A helical minibinder against a Rieske domain

The starting design was a 79-residue minibinder, modelled with its second and third helices lying across a mostly loop-built patch of its target, a Rieske domain-containing protein from a Deltaproteobacteria bacterium.

Target: MSIWGSRRSASFTITGRSTSTSSAVGRRTAVPDPGPDAELRWVDVPIEIPAEGQVATFEVGDLALLLCNAAGTPYVLHDQCPHVRVSMAGALIRGTLLECPLHGGLMDVRDGSPQGMPIRRPGTCYAVRSEGDALQVAVPA

Starting binder: PRREMERELRRVRPSISPRSARRLEALMRNGLRHGQRAARSPEDRDIFREIYQVARGFADELGVEELARPLFRILERFL

A model of the two together, with the target as the first chain:
Amino acid sequence: MSIWGSRRSASFTITGRSTSTSSAVGRRTAVPDPGPDAELRWVDVPIEIPAEGQVATFEVGDLALLLCNAAGTPYVLHDQCPHVRVSMAGALIRGTLLECPLHGGLMDVRDGSPQGMPIRRPGTCYAVRSEGDALQVAVPA
Amino acid sequence: PRREMERELRRVRPSISPRSARRLEALMRNGLRHGQRAARSPEDRDIFREIYQVARGFADELGVEELARPLFRILERFL
Repeated sequence: MSIWGSRRSASFTITGRSTSTSSAVGRRTAVPDPGPDAELRWVDVPIEIPAEGQVATFEVGDLALLLCNAAGTPYVLHDQCPHVRVSMAGALIRGTLLECPLHGGLMDVRDGSPQGMPIRRPGTCYAVRSEGDALQVAVPA
Repeated sequence: PRREMERELRRVRPSISPRSARRLEALMRNGLRHGQRAARSPEDRDIFREIYQVARGFADELGVEELARPLFRILERFL
């Protein structure tokens, strides 16, 4: 996957969604409900993109994040398995499918959608863009 | 216990495939994190016990249960 086109000033490569969980499930975060259109800020991803099919963890403030290399395209997810509150560090990716190391649940890194039991809820995705040579992620302000 | 865990992971790694090593390491590191919180958090205690069970089963599946015993002794401090 080439990010060649994302170097142009008017063109961004957005991988994944920046929206969080649905408000219909209730507010489970420690913060007040920010709504689906909460203000976002772009921050530099402070680590290098891991090898294809691998993941690496990083934090922005208290937000634990997982940088995924799926078929040459970077995606960022909340570093928490949607099935059980564990880090997905060490997960492997085949194509766009991430396998959680605890119980082997599968999800699509592009949108967090459940793809295999026991994952039944979507993971949280964060929008990613290339800005020059920097990779950035959109996180809540 | 973190330094001790990483030393024991390095010792076991050559005996299993790189893919299996990655999963075992993830299980052990998560187990340590939740185990250290287990005394003050019932949720972390439940998560820790599940990780411990899964990690034991995985080591048995790989045939390295005896080799990995020091790793499990570290986690067992938090049971």

All structures and binding effects described here came from computation, and none is an experimental finding.

Along the binder's helix 2, Arg19 and Arg22 rested on the target's Leu92, Arg23 and Ala26 met its Pro101, and Leu27 touched its Leu102. Binder Asn30 and His34 hydrogen-bonded to the target backbone. From helix 3, Glu43, Asp44 and Ile47 gathered around target Arg85, Glu50 engaged target His103, and Ile51 and Val54 leaned on target Leu102. Each round was made from, and compared with, the best design so far, called the current lead.

1. We began with R37S, in helix 2, and the modelled interface deteriorated sharply. Arg37 had made no steady contact with the target, yet the serine variant had no reliable placement. The contacts did not explain this, although a less helix-friendly residue may have mattered.

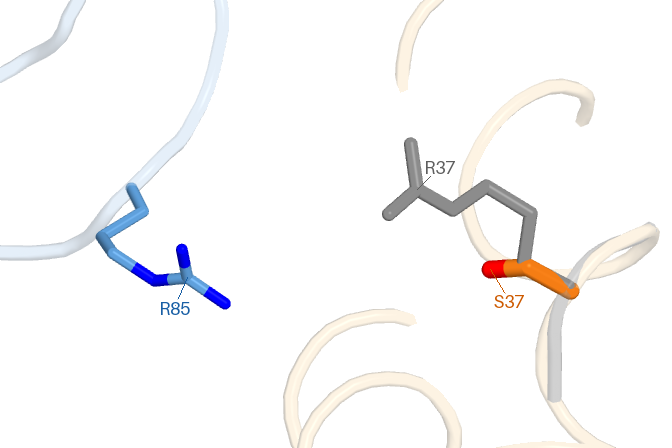
R37S near target Arg85, with the old side chain in gray, the new one in orange and target residues in blue. Throughout, dashed lines are the polar contacts of just the one model drawn; the text follows the consensus of the predictions, so the two can differ.

2. R23H in helix 2 and E50D in helix 3 brought a large predicted loss. Arg23 had packed on target Pro101 and hydrogen-bonded to the backbone of Pro101 and Leu102, while Glu50 had bonded to and lain against target His103. The variant could not be placed confidently. Both replacements were shorter and may have fallen short of their partners.

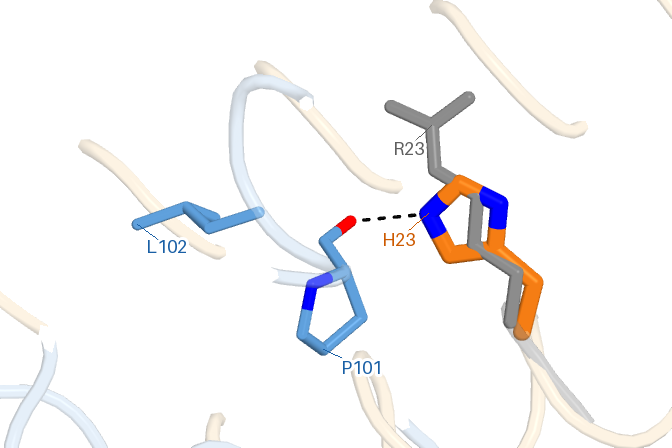
R23H beside target Pro101 and Leu102.

3. With R37Q and E50K, predicted binding was much weaker. Position 37 had offered no lasting contact, but lysine at 50 reversed the charge facing target His103 and removed a hydrogen-bond acceptor. No dependable pose emerged, and either substitution could have been responsible.

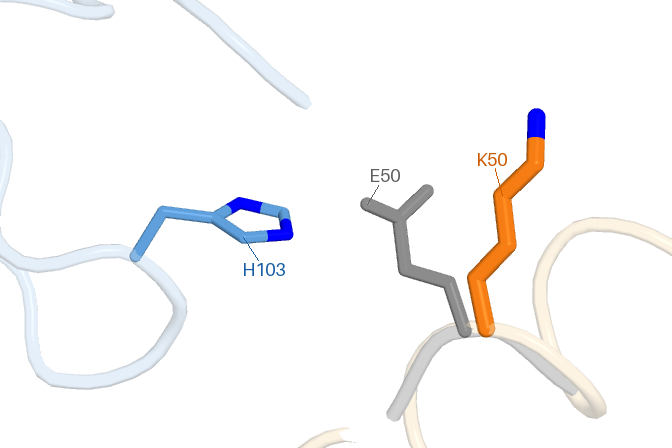
E50K beside target His103, with the variant laid onto the earlier design's pose.

4. H34N and R37S, both in helix 2, were predicted to destabilize the complex severely. His34 had hydrogen-bonded to the backbone of target Arg85, and the variant's position was now uncertain. Since R37S had already cost heavily alone, we learned little about asparagine. The starting design remained the current lead.

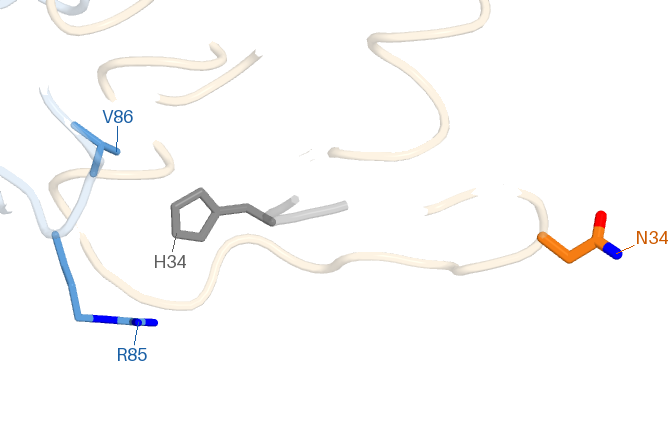
H34N near target Arg85 and Val86, with the variant laid onto the earlier design's pose.

5. I51V, in helix 3, gave a predicted gain. Isoleucine had touched target Val86 and Leu102; valine kept only Leu102, and binder Ile47 also came away from target Arg85. Fewer contacts hardly explained a gain, but trimming one carbon may have eased crowding while keeping a nonpolar surface against the leucine. Val51 was carried forward.

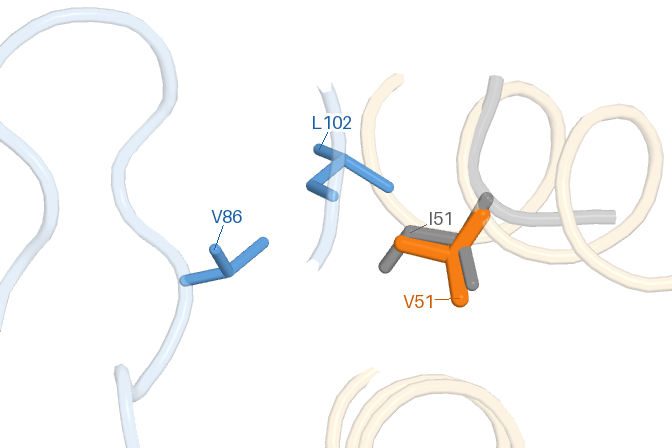
I51V beside target Val86 and Leu102.

6. Next came R33K and H34F in helix 2, and the modelled interface improved. Lys33, like the arginine before it, only grazed target Ser87. In the current lead, His34 had merely brushed target Arg85 and Val86, whereas phenylalanine packed against both, as suits a flat, nonpolar ring. Binder Asp44 regained a salt bridge to Arg85 and Ile47 returned to it, though binder Arg37 now sat near that like charge. Phe34 seemed the likelier contributor, but was never tested alone. Both substitutions were kept.

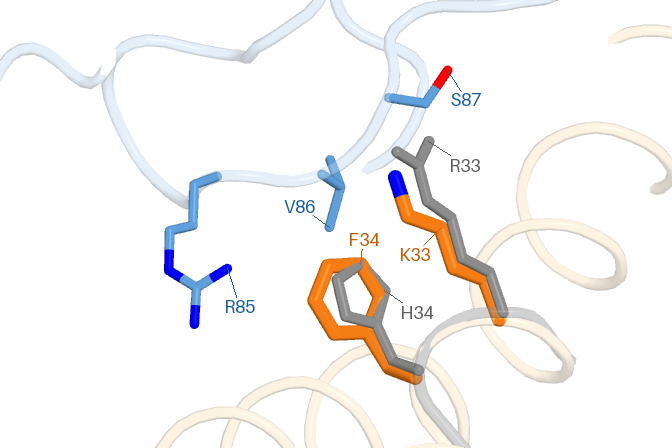
H34F and R33K with target Arg85, Val86 and Ser87.

7. Combining L24F in helix 2 with V51I made what was expected to be a much weaker binder. Neither residue at position 24 held a contact with the target. Ile51 reached target Val86 again, in addition to Leu102. The direction agreed with round 5, but the bulkier Phe24 might also have disturbed the binder's own packing.

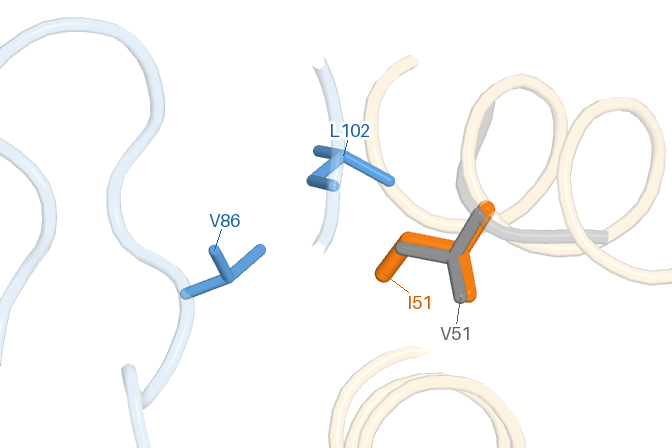
V51I beside target Val86 and Leu102.

8. N30F and F34S, a turn apart on helix 2, produced a large predicted loss. Phe30 still lay against target Val86 and Ser87, but could not make asparagine's hydrogen bond to the Ser87 backbone. Ser34 gave up the ring's packing on target Arg85 and Val86, and binder Ile47 lost target Val84. Apparently a ring at 30 could not make up for these combined losses.

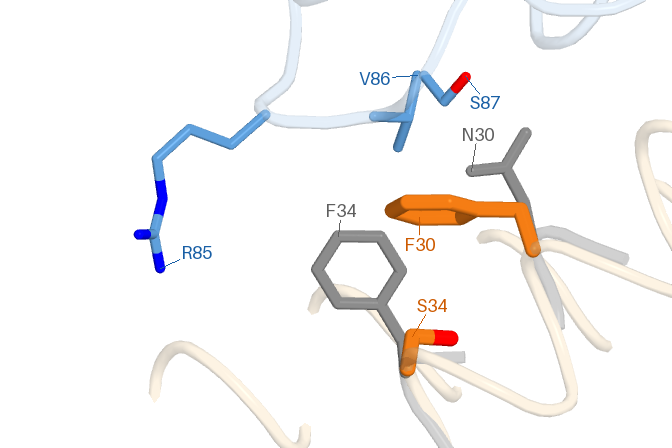
N30F and F34S with target Arg85, Val86 and Ser87.

9. For R22K in helix 2 with E43Q in helix 3, predicted binding was weaker. Lysine preserved the packing on target Leu92. Glu43 had both packed against and formed a salt bridge with target Arg85, which the neutral glutamine scarcely reached. The missing charge pair was the more visible explanation, though the lysine may have contributed.

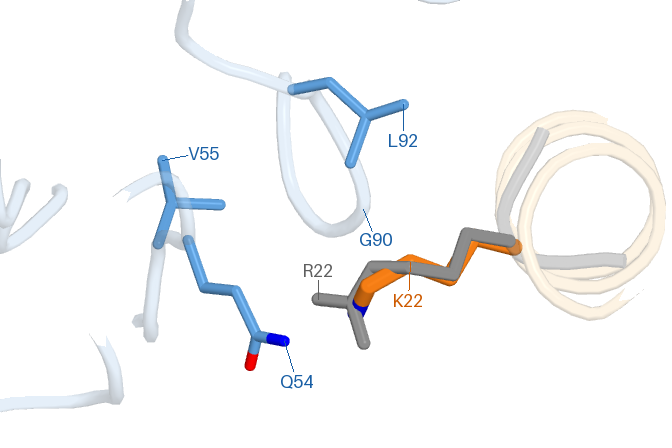
R22K with target Gln54, Val55, Gly90 and Leu92.

10. R22V and F34W were predicted to destabilize the complex greatly. The short Val22 touched target Gly90 instead of Leu92. Trp34 stayed on target Arg85 but left Val86; binder Asn30 also lost Val86, and the Glu43 salt bridge to Arg85 disappeared. The larger ring may have displaced its neighbours, but its effect could not be separated from valine's.

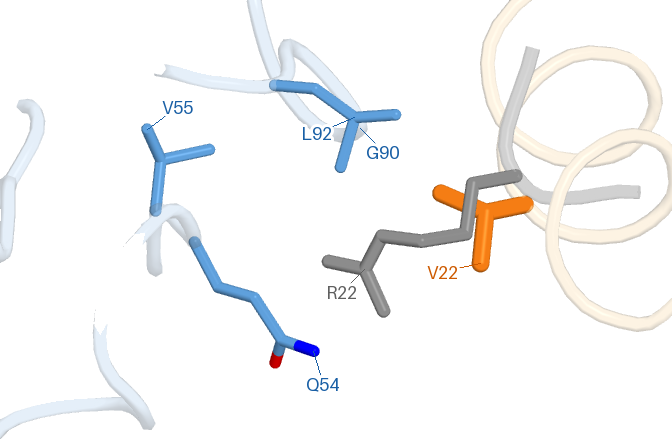
R22V with target Gln54, Val55, Gly90 and Leu92.

11. When A26M in helix 2 was paired with E43L, the modelled interface deteriorated badly. Ala26 had fitted against target Pro101, where methionine may have lacked room, and leucine at 43 could not pair electrostatically with target Arg85. With no trustworthy pose, both explanations remained inferences.

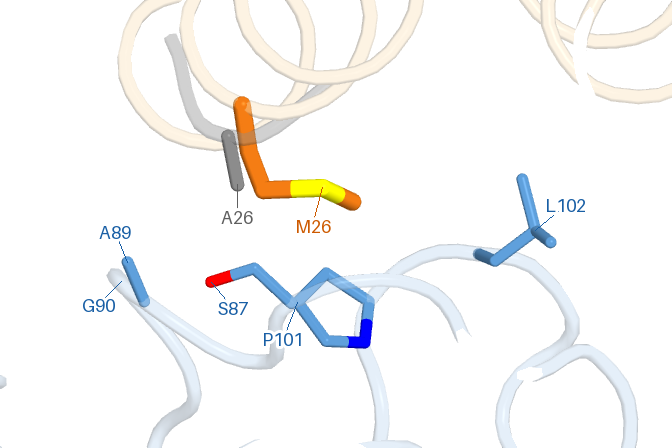
A26M among target Ser87, Ala89, Gly90, Pro101 and Leu102.

12. R22Y, on its own, was expected to give a far weaker binder. Tyrosine settled against target Ala89 and Gly90 and abandoned Leu92. Together with the lysine and valine variants, this suggested that a long, flexible side chain was best able to reach that leucine.

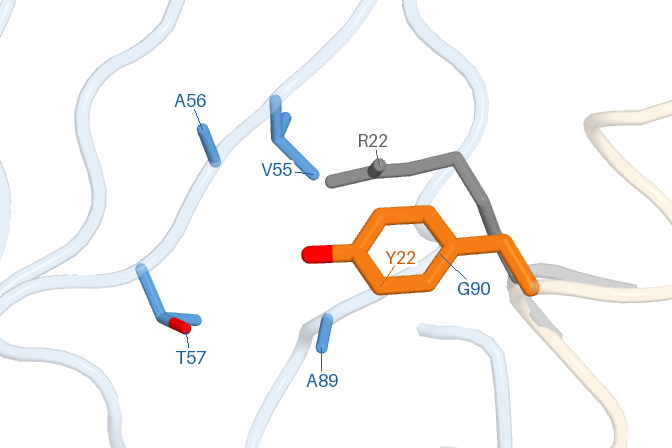
R22Y near target Ala89, Gly90 and residues Val55 to Thr57, with the old binder laid onto the new pose.

13. R23A and V51S led to a steep predicted loss. Alanine could not supply Arg23's hydrogen bonds to the backbone of target Pro101 and Leu102, and serine replaced the nonpolar group that position 51 had laid on Leu102. The variant found no convincing pose, perhaps because both helices had loosened their hold on the same loop.

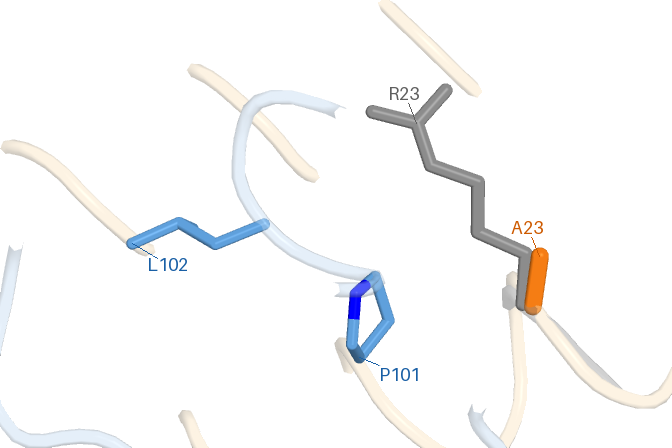
R23A beside target Pro101 and Leu102, with the variant laid onto the earlier design's pose.

14. After L27K and N30Q, both in helix 2, predicted binding was far weaker, and the placement became unreliable. Lysine put a charge where Leu27 had packed on target Leu102. Glutamine kept Asn30's amide, but its extra carbon may have spoiled the hydrogen bond to the backbone of target Ser87. Neither effect was isolated.

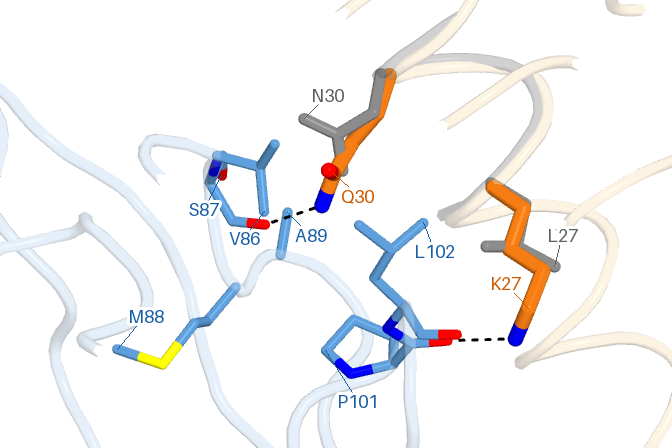
N30Q and L27K near target Val86, Ser87, Pro101 and Leu102.

15. The single substitution E50N was predicted to destabilize the complex markedly. Glutamate had hydrogen-bonded to and packed on target His103; with the shorter, neutral asparagine, no pose was dependable. Taken with the aspartate and lysine variants, this suggested that the site needed both glutamate's reach and its acidic tip.

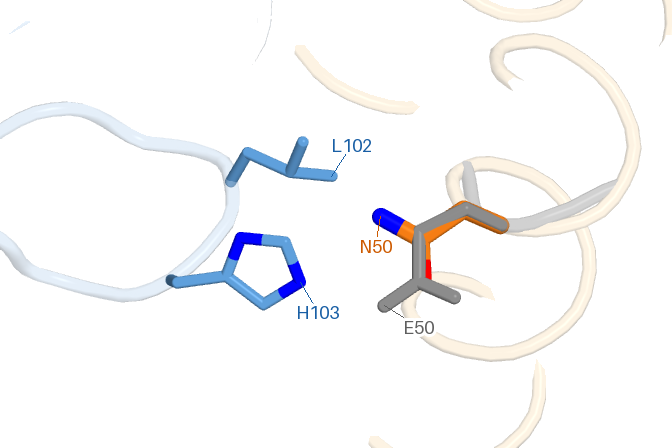
E50N near target Leu102 and His103, with the variant laid onto the earlier design's pose.

16. V54M, in helix 3, brought a major predicted loss. Valine had rested on target Leu102, while the methionine variant could not be positioned with confidence. Both side chains are nonpolar, so length or shape was probably the difficulty.

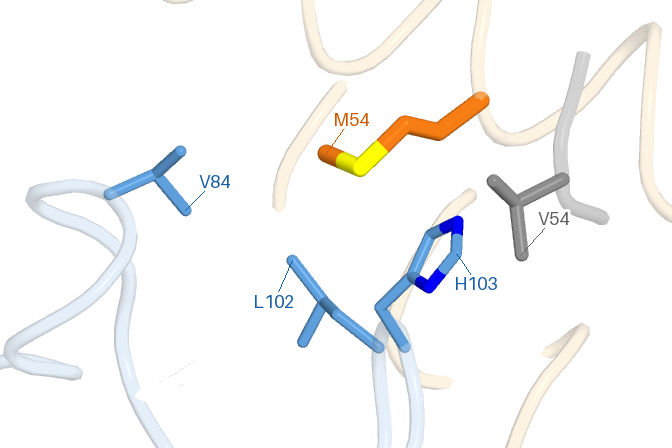
V54M near target Val84, Leu102 and His103.

17. With Q53R in helix 3 and E65S in a binder loop, the modelled interface improved. Neither position had a steady contact with the target before or after, so contacts offered no explanation. The pair made the binder more positive and might have acted through overall charge or its own fold. Both entered the current lead.

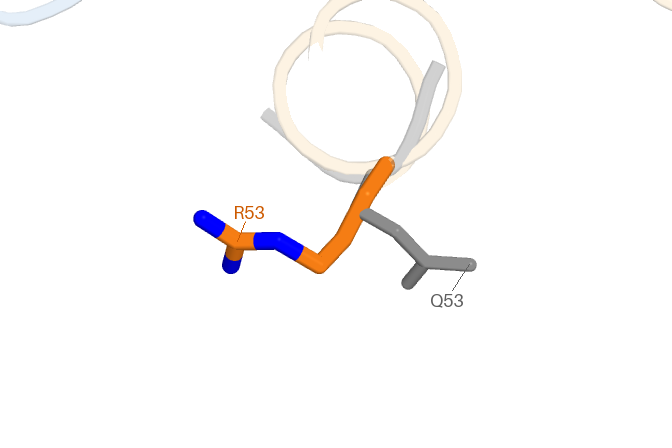
Q53R, with no target residue close enough to be drawn.

18. L27N in helix 2 and I47L in helix 3 yielded what was expected to be a much weaker binder, with no clear pose. Asparagine put a polar group where Leu27 had met target Leu102. Leucine at 47 stayed nonpolar but changed the branching that had fitted target Val84 and Arg85. Either could have caused the loss.

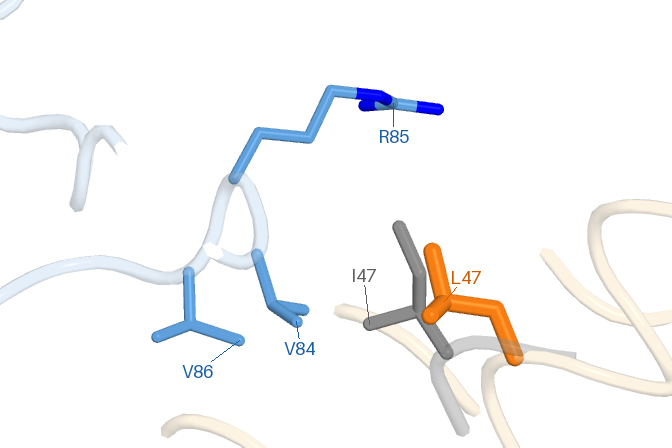
I47L near target Val84, Arg85 and Val86, with the variant laid onto the earlier design's pose.

The best design overall was the one from round 17, carrying R33K, H34F, I51V, Q53R and E65S. Its predicted binding was far stronger than the starting design's, and its interface was modelled with confidence. In it, binder Arg19 also formed a salt bridge with target Glu99.

Final binder: PRREMERELRRVRPSISPRSARRLEALMRNGLKFGQRAARSPEDRDIFREVYRVARGFADELGVSELARPLFRILERFL

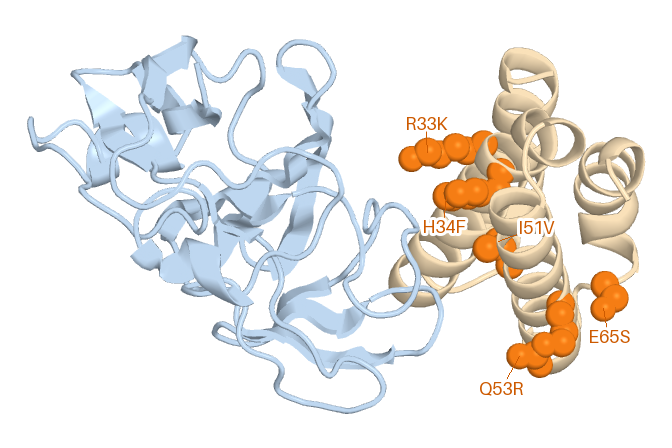
The whole final complex, with the target in pale blue, the binder in pale orange and side chains that differ from the start as orange spheres.

So what did this target want? The predictions favored a close-fitting nonpolar surround for its Leu102, made of binder Leu27 and the compact Val51 and Val54, with a small Ala26 against its Pro101. Around target Arg85 they favored the acidic Glu43 and Asp44, with Phe34 and Ile47 packing alongside and reaching target Val86 and Val84, respectively. The preferred polar anchors on the binder were Arg23 for the Pro101 and Leu102 backbone, Asn30 for the Ser87 backbone and Glu50 for His103, while the long Arg19 and Arg22 covered target Leu92.

On single substitutions, the predictions argued against lengthening position 51 or 54, putting tyrosine at 22, replacing Glu50 with asparagine, or exchanging Arg37 for serine, however idle that arginine looked. Less directly, from paired substitutions, they disfavored polar groups against target Leu102, removing the charge at 43, shortening Arg23, adding bulk at 26 or 30, and putting a much smaller or larger residue in place of Phe34.